Reading the interface between a minibinder and a TonB C-terminal domain protein

The target is a TonB C-terminal domain-containing protein from Sphingomonas, and the binder is an 83-residue minibinder.

Target sequence: MIALFLALQAAASVVAPPTDWSALPPLRLSTTPDYPALMTQFVHDEVAAGRCAAPPAVAGKVSIKVDMVVLISPSGDTLRIVPKAINCPTVEQFAAGVVQKAARGNLAGAPPASDSWYRTGMTLSW

Starting binder sequence: GPSPEERALFSVFRAPVKYLANDILFEQGVGPSDPLSEERIEAIAQEIVDIQKRTVGGVDPRLVEKVVRTAMAEFVEEYRAAQ

In silico complex, binder last:
């Protein structure tokens, strides 16, 4: 199971993302998505089940951040999304799915002239 | 029975698929007491399949789709049983 999760994360780089994510432009959305309590509950449940090791609480809050890079076509479609590996495969896949849903038909400004990588992320706290 | 690879994928996707399905239903204004039409089930399943194929590289997309649809079928059974 662990090896498959690692292979899934490594295989997500088949359409190779840049190695330096900090140089990428941020993915900008026309409307900021509202992430309902259901999404926070999912991540909390994964931590409680032991499928995800949460970092220590800071100021009484536990936070998990999933950084991602997204390949966007000139038509504004998401071609690939690659979450950063944080040893939480279920949370990584969930976060990527949420961001992909939020980006559909929701890009700010003009799409890129050619297939282009953007940086984004999701932070869930409880 | 399912292969080791299929079982491992299912363990990764099962919970995310169910939560995404709930999120989509919430966005559509479908409450827990509302019936799920076969048309709506198929549309949601296909949307989640498309999402997960784009996030999983190096895995046969037919296997990804099979796993997602299995998890979606479980979601539908649970949804209807709760009514």
């Amino acid at each position: 199971m662990i090896a498959l999760f690692l292979a899934l994360q490594a295989a997500a780089s088949v359409v190779a993302p840049p190695t330096d994510w900090s140089a990428l432009p941020p993915l900008r959305l026309s409307t900021t998505p509202d992430y309902p309590a259901l999404m926070t509950q999912f991540v909390h449940d994964e931590v409680a089940a032991g499928r995800c090791a949460a970092p220590p609480a800071v100021a009484g809050k536990v936070s998990i951040k999933v950084d991602m890079v997204v390949l966007i076509s000139p038509s504004g479609d998401t071609l690939r999304i690659v979450p950063k590996a944080i040893n939480c495969p279920t949370v990584e896949q969930f976060a990527a799915g949420v961001v992909q849903k939020a980006a559909r038909g929701n890009l700010a400004g003009a799409p890129p002239a050619s297939d282009s990588w953007y940086r984004t992320g999701m932070t869930l706290s409880w | 029975g399912p292969s080791p690879e299929e079982r491992a994928l299912f363990s990764v996707f099962r919970a995310p698929v169910k939560y995404l399905a709930n999120d989509i239903l919430f966005e559509q204004g479908v409450g827990p007491s509302d019936p799920l039409s076969e048309e709506r089930i198929e549309a949601i399943a296909q949307e989640i399949v498309d999402i997960q194929k784009r996030t999983v590289g190096g895995v046969d997309p037919r296997l990804v789709e099979k796993v997602v649809r299995t998890a979606m079928a479980e979601f539908v059974e649970e949804y209807r049983a709760a009514q």

The site spans two target helices, with nonpolar Leu38, Phe42 and Phe94 alongside charged Asp45 and Lys101, and a strand around Ile81. The binder meets it with its first and second helices. All structures and outcomes here are computed rather than measured. Each variant is compared with the working design, the best one so far.

In the binder's first helix, Ala15 rests against target Phe42, and Glu27 forms a salt bridge with target Lys101. Is A15M/E27W predicted to give a stronger binder, a weaker binder, or no change? A weaker binder. The variant cannot be placed reliably on the target. Added bulk or the loss of the charge pair could be responsible, but the two edits cannot be judged separately.

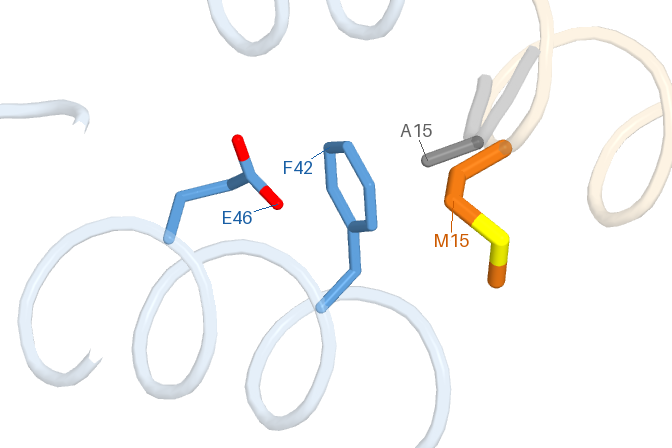
A15M is shown with target Phe42 and Glu46, with the old side chain in gray, the new one in orange and target residues in blue. Throughout, dashed lines are the polar contacts of just the one model drawn; only those that persist from model to model count as bonds in the text.

Binder Tyr19 lies against target Leu38, Phe42 and Phe94 and hydrogen bonds to Asp45. If Y19E were made, would binding suffer? Yes, it is predicted to suffer. No dependable binding arrangement emerges. A carboxylate is probably a poor match for a nonpolar patch bordered by an acidic residue.

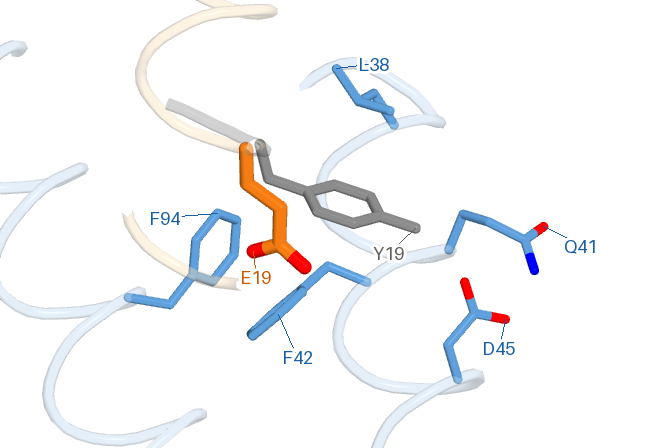
Y19E is overlaid on the earlier pose, with target Leu38, Gln41, Phe42, Asp45 and Phe94.

Y19H puts a smaller, more polar ring at the same binder position. Would this variant bind less well than the working design? Yes, less well, by the prediction. Its placement is also uncertain, so we can only infer that being aromatic is not enough to suit this patch.

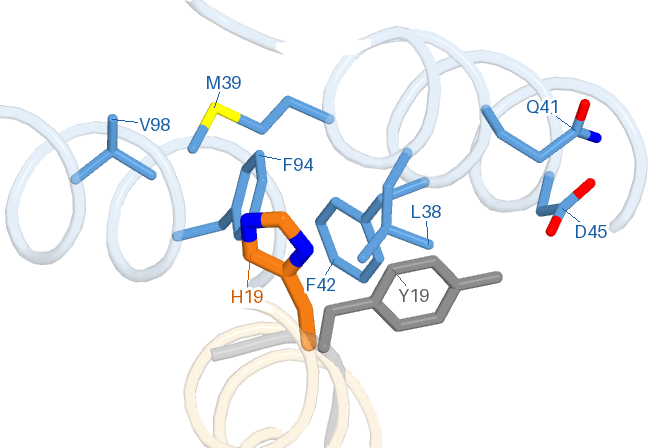
Y19H is overlaid on the earlier pose, with target Leu38, Met39, Gln41, Phe42, Asp45, Phe94 and Val98.

Binder Pro16 nestles against target Phe42, Thr90 and Phe94. In the second helix, binder Arg54 touches target Thr78 and Gln100 and hydrogen bonds to the backbones of Thr78 and Ile81. Is binding impaired by P16H/R54F? Yes, predicted binding is impaired. With no trustworthy pose and both helices altered, the cause remains open.

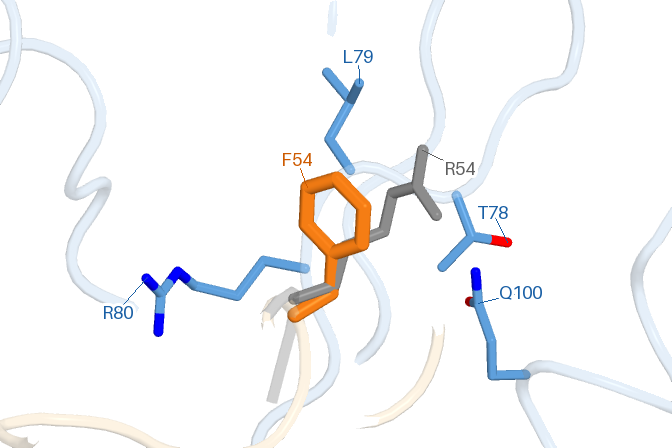
R54F is shown with target Thr78, Leu79, Arg80 and Gln100.

Y19L offers a branched, nonpolar side chain to the target leucine and phenylalanines that binder Tyr19 touches. If the budget covers only variants that improve binding, does it qualify? It doesn't; predicted binding falls sharply. The variant has no clear placement, but the result suggests that shape matters here as well as hydrophobicity.

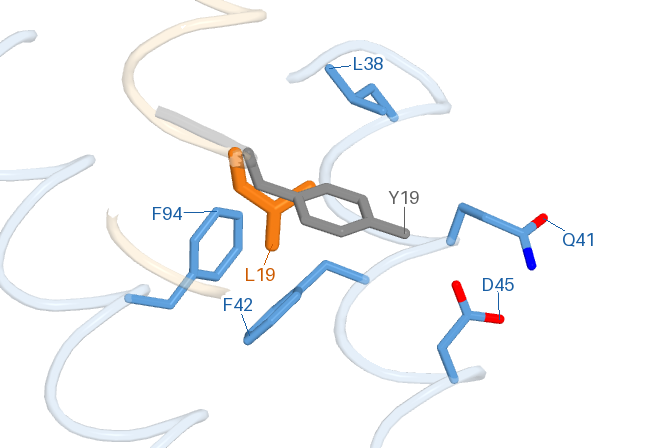
Y19L is overlaid on the earlier pose, with target Leu38, Gln41, Phe42, Asp45 and Phe94.

Binder Phe13 leans on target Gln93, while binder Arg54 bonds to the target backbone at Thr78 and Ile81. Does the F13Y/R54Y variant hold on more tightly? Seemingly not; its modelled grip stays similar, and the starting design is kept. Tyr13 still meets target Gln93, Tyr54 only grazes the target strand and Gln100, and binder Ile24 leaves target Lys101. The arginine's contacts may be dispensable, unless one edit offsets the other.

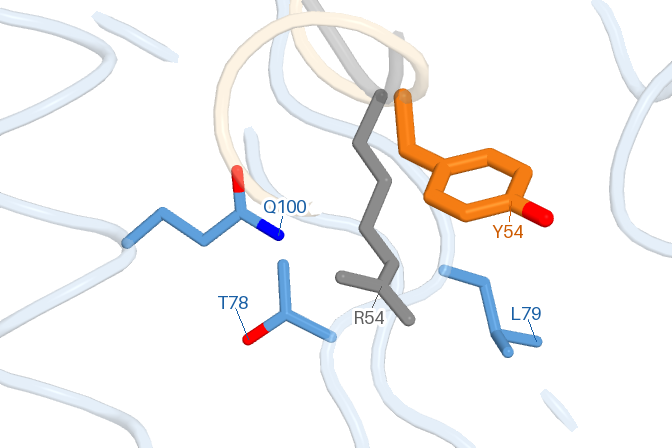
R54Y is shown with target Thr78, Leu79 and Gln100.

Asn22, in the binder's first helix, hardly reaches target Leu38. Where does N22K belong: stronger binder, weaker binder, or no change? It is a stronger predicted binder and becomes the working design. Lys22 now lies against target Leu38. Lysine carries its charge at the end of a hydrocarbon chain, which probably supplies nonpolar contact that the shorter asparagine cannot.

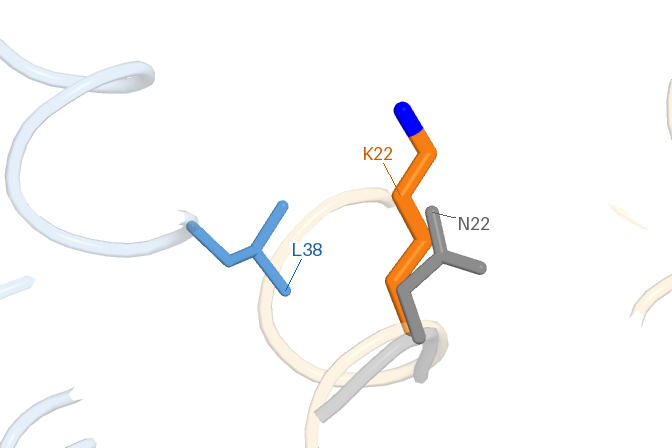
N22K is shown with target Leu38.

Binder Ala15 presents a single methyl group to target Phe42. If A15V were made, would binding suffer? Yes, predicted binding would suffer badly. Val15 still touches the same target ring, so the contacts do not explain the drop. Valine branches close to the backbone and favors helices less than alanine does, and either property could matter.

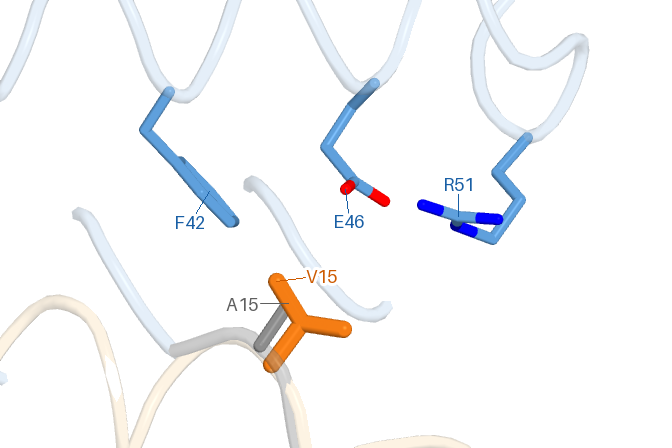
A15V is shown with target Phe42, Glu46 and Arg51.

P16Q replaces the compact binder ring that meets target Phe42, Thr90 and Phe94 with a flexible, polar side chain. Would this variant bind less well than the working design? Yes, it is expected to bind less well. The binder adopts a different pose, with Gln16 hydrogen bonding to the backbone of target Gln93 and touching Gly97. Proline's fit against the aromatic patch may help set how the helix sits.

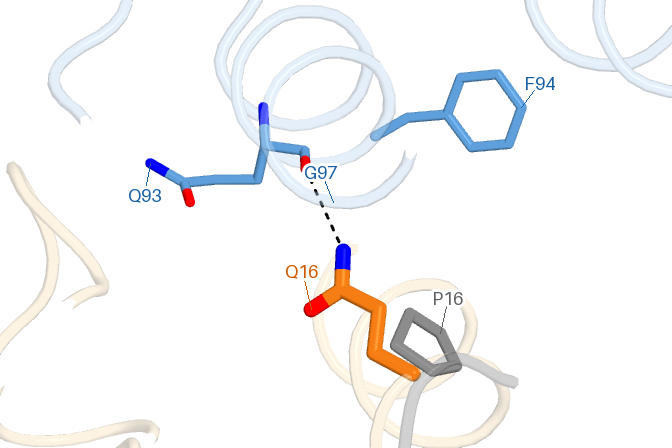
P16Q is shown with the old binder overlaid on the new pose, beside target Gln93, Phe94 and Gly97.

Y19M puts a flexible, nonpolar chain where binder Tyr19 meets target Leu38, Phe42, Phe94 and Asp45. Does it earn a place on a budget reserved for improvements? It doesn't; computed binding drops steeply. No reliable pose is available to show why, though methionine, like leucine, may be the wrong shape for this spot.

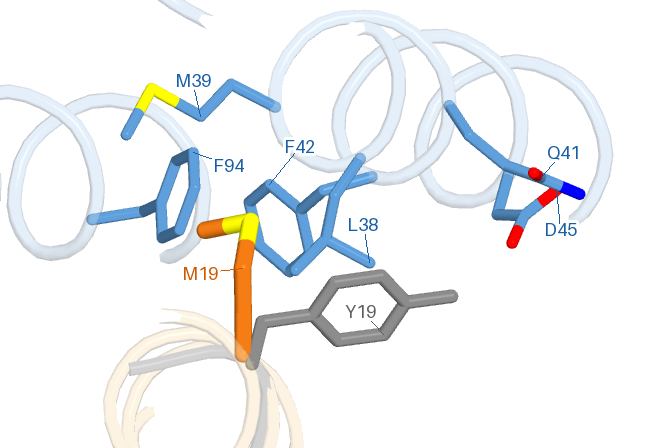
Y19M is overlaid on the earlier pose, with target Leu38, Met39, Gln41, Phe42, Asp45 and Phe94.

Asp23, in the binder's first helix, forms a salt bridge with target Lys101. Does the D23I variant hold the target more tightly? Seemingly yes, by a large predicted margin, and D23I joins N22K in the working design. Ile23 fits against target Tyr35, Leu38, Phe94 and Lys101. Binder Phe26 and Glu27 now engage target Tyr35, and binder Tyr19 reaches target Gln41, although binder Ala15 leaves target Phe42. Covering this largely nonpolar surface appears to be worth more than the charge pair.

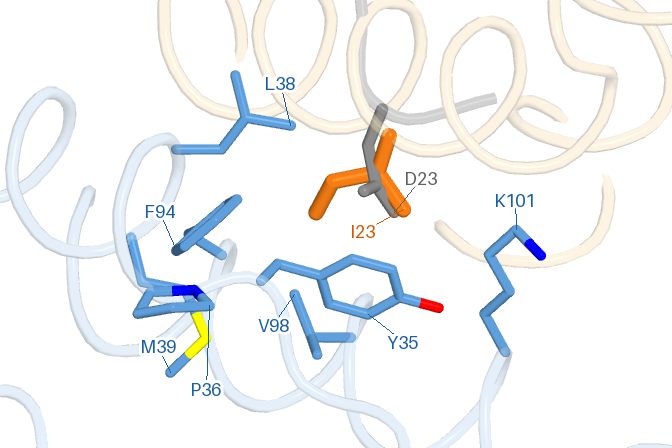
D23I is shown with target Tyr35, Pro36, Leu38, Met39, Phe94, Val98 and Lys101.

Gly57, in a binder loop, just brushes target Arg80. Does G57S give a stronger binder, a weaker binder, or no change? Essentially no change is predicted, so the working design stays as it is. Ser57 makes similarly faint contact. The backbone of binder Thr55 gains a hydrogen bond to target Gln93, without evident benefit.

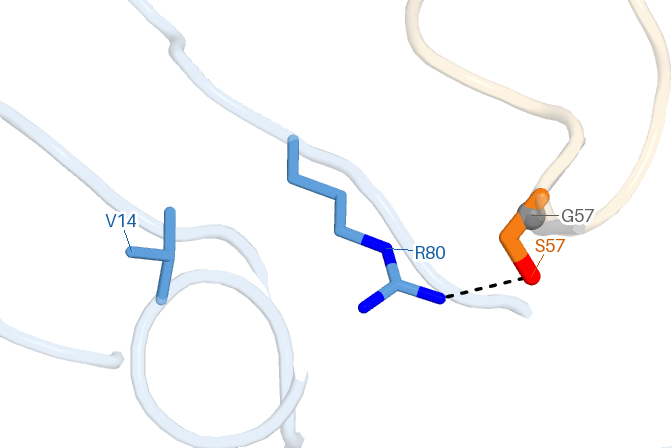
G57S is shown with target Val14 and Arg80.

Binder Tyr19 now touches target Gln41, Phe42 and Phe94 and still bonds to Asp45. If Y19G removed that side chain, would binding suffer? No, it is predicted to hold about steady, and the working design keeps its tyrosine. Gly19 scarcely meets the target phenylalanines. Binder Ala15 and Phe26 pick up target Phe42 and Leu38 respectively, while binder Lys22 loses target Leu38 and binder Thr55 loses target Ile81. Neighbors may compensate, making an empty space less costly than an ill-fitting side chain.

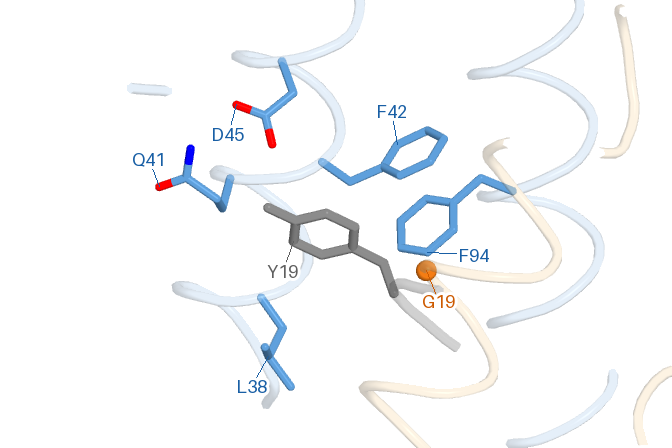
Y19G is shown with target Leu38, Gln41, Phe42, Asp45 and Phe94.

Binder Leu20 covers Gly97 and Val98 on a target helix. Would the L20R variant bind less well than the working design? Yes, far less well in the prediction. Arg20 touches target Gly97 and hydrogen bonds to the backbone of Phe94. Despite some gains elsewhere, binder Tyr19 loses target Phe94, and binder Ile23 loses target Tyr35 and Lys101. A long, charged side chain in this nonpolar spot probably unsettles the packing around it.

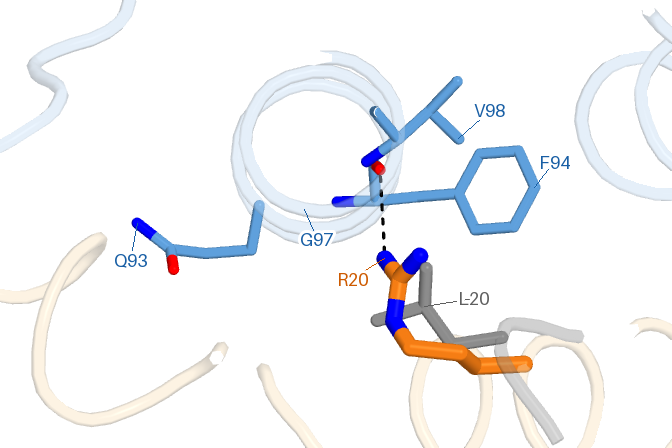
L20R is shown with target Gln93, Phe94, Gly97 and Val98.

Y19L returns, now alongside binder Lys22 and Ile23, replacing the tyrosine that meets target Gln41, Phe42, Phe94 and Asp45. Is binding impaired in this setting? Yes, modelled binding is severely impaired. Leu19 reaches target Leu38, Phe42 and Phe94 but cannot bond to Asp45, and binder Ile23 loses target Leu38 and Lys101. Since glycine also lacks that bond and is tolerated, disturbed packing is the likelier cause.

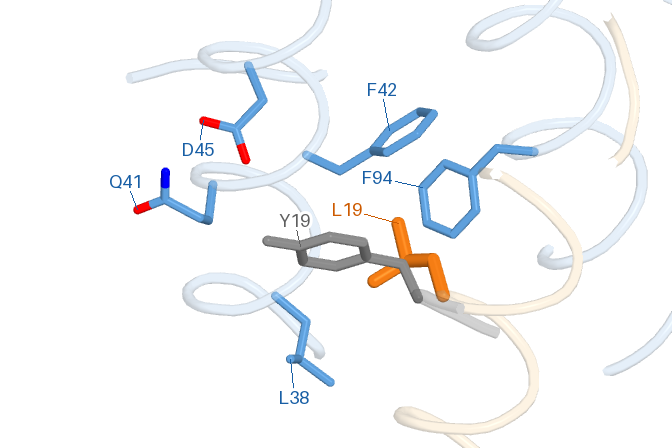
Y19L is shown with target Leu38, Gln41, Phe42, Asp45 and Phe94.

Ile51, in the binder's second helix, rests on target Gly97, Gln100 and Lys101. With a budget only for better binders, does I51N qualify? It doesn't; predicted binding is roughly flat. Of those target contacts, Asn51 keeps only Gln100, which suggests that isoleucine's extra packing contributes little.

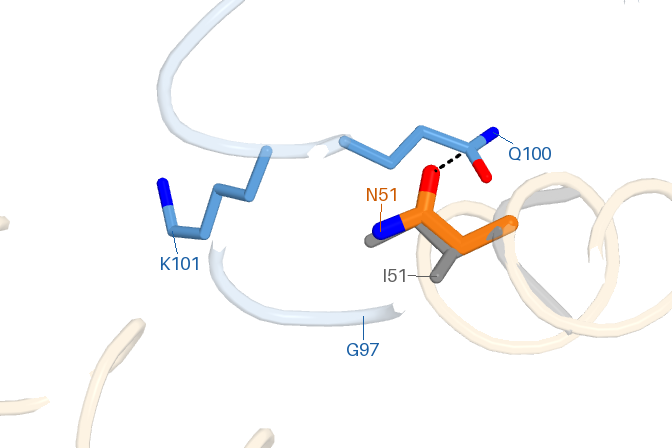
I51N is shown with target Gly97, Gln100 and Lys101.

Binder Phe13 sits against target Gln93, and binder Gly57 skims target Arg80. Does the F13L/G57S variant hold on more tightly? Seemingly yes; predicted binding improves, and both edits enter the working design. Leu13 keeps the contact with target Gln93, and Ser57 now hydrogen bonds to target Arg80. Binder Thr55 gains a backbone hydrogen bond to target Gln93 but loses target Ile81. Because G57S alone changes little, the gain probably comes from F13L or from the pair acting together.

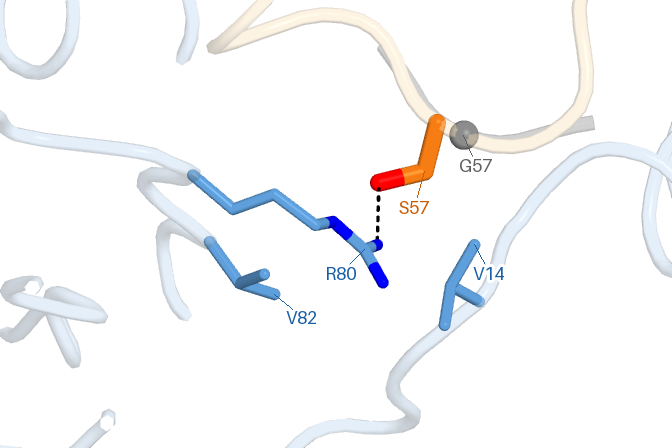
G57S is shown with target Val14, Arg80 and Val82.

Binder Glu5 has no consistent partner on the target, whereas binder Glu27 touches and hydrogen bonds to target Tyr35 and pairs with Lys101. Which bin takes E5F/E27F: stronger binder, weaker binder, or no change? A much weaker predicted binder, so neither edit is kept. Phe5 still makes no steady contact, and Phe27 touches target Tyr35 without either polar interaction. Among other shifts, binder Ile23 loses target Lys101, and binder Phe26 trades target Tyr35 for Pro36. Losing Glu27 is a plausible cause, though the edits are not tested apart.

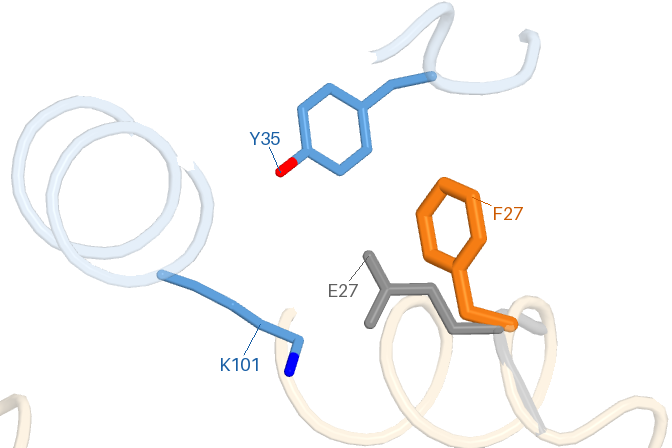
E27F is shown with target Tyr35 and Lys101.

The best design overall carries F13L/N22K/D23I/G57S. It is predicted to bind far better than the start, with a confidently modelled interface.

Final binder sequence: GPSPEERALFSVLRAPVKYLAKIILFEQGVGPSDPLSEERIEAIAQEIVDIQKRTVSGVDPRLVEKVVRTAMAEFVEEYRAAQ

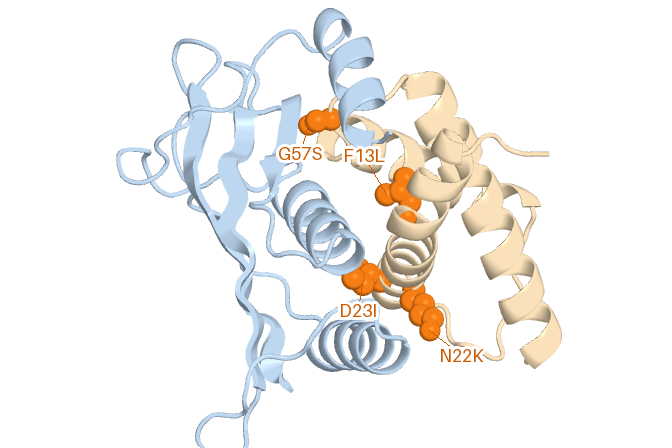
The final complex is shown with the target in pale blue, the binder in pale orange and the side chains that differ from the start as orange spheres.

For this target, the predictions favor a first binder helix with a closely fitted nonpolar face: Pro16 against target Phe42 and Phe94, Leu20 over target Gly97 and Val98, and isoleucine rather than aspartate at position 23, among target Tyr35, Leu38 and Phe94. Beside these, they favor a small alanine at binder position 15 and a long lysine at 22. Binder position 19 suits tyrosine and tolerates glycine in a design carrying Lys22 and Ile23, while glutamate, histidine and especially leucine and methionine fare worse.

Around that face, the predictions favor binder Leu13 together with Ser57, which bonds to target Arg80. They also lean toward keeping binder Glu27 for its polar links to target Tyr35 and Lys101, although that evidence comes only from paired edits. Positions 51 and 54 in the binder's second helix appear more forgiving. The computed results argue against valine at binder position 15, larger polar residues at 16 and arginine at 20, where a new hydrogen bond does not appear to repay the packing it disturbs.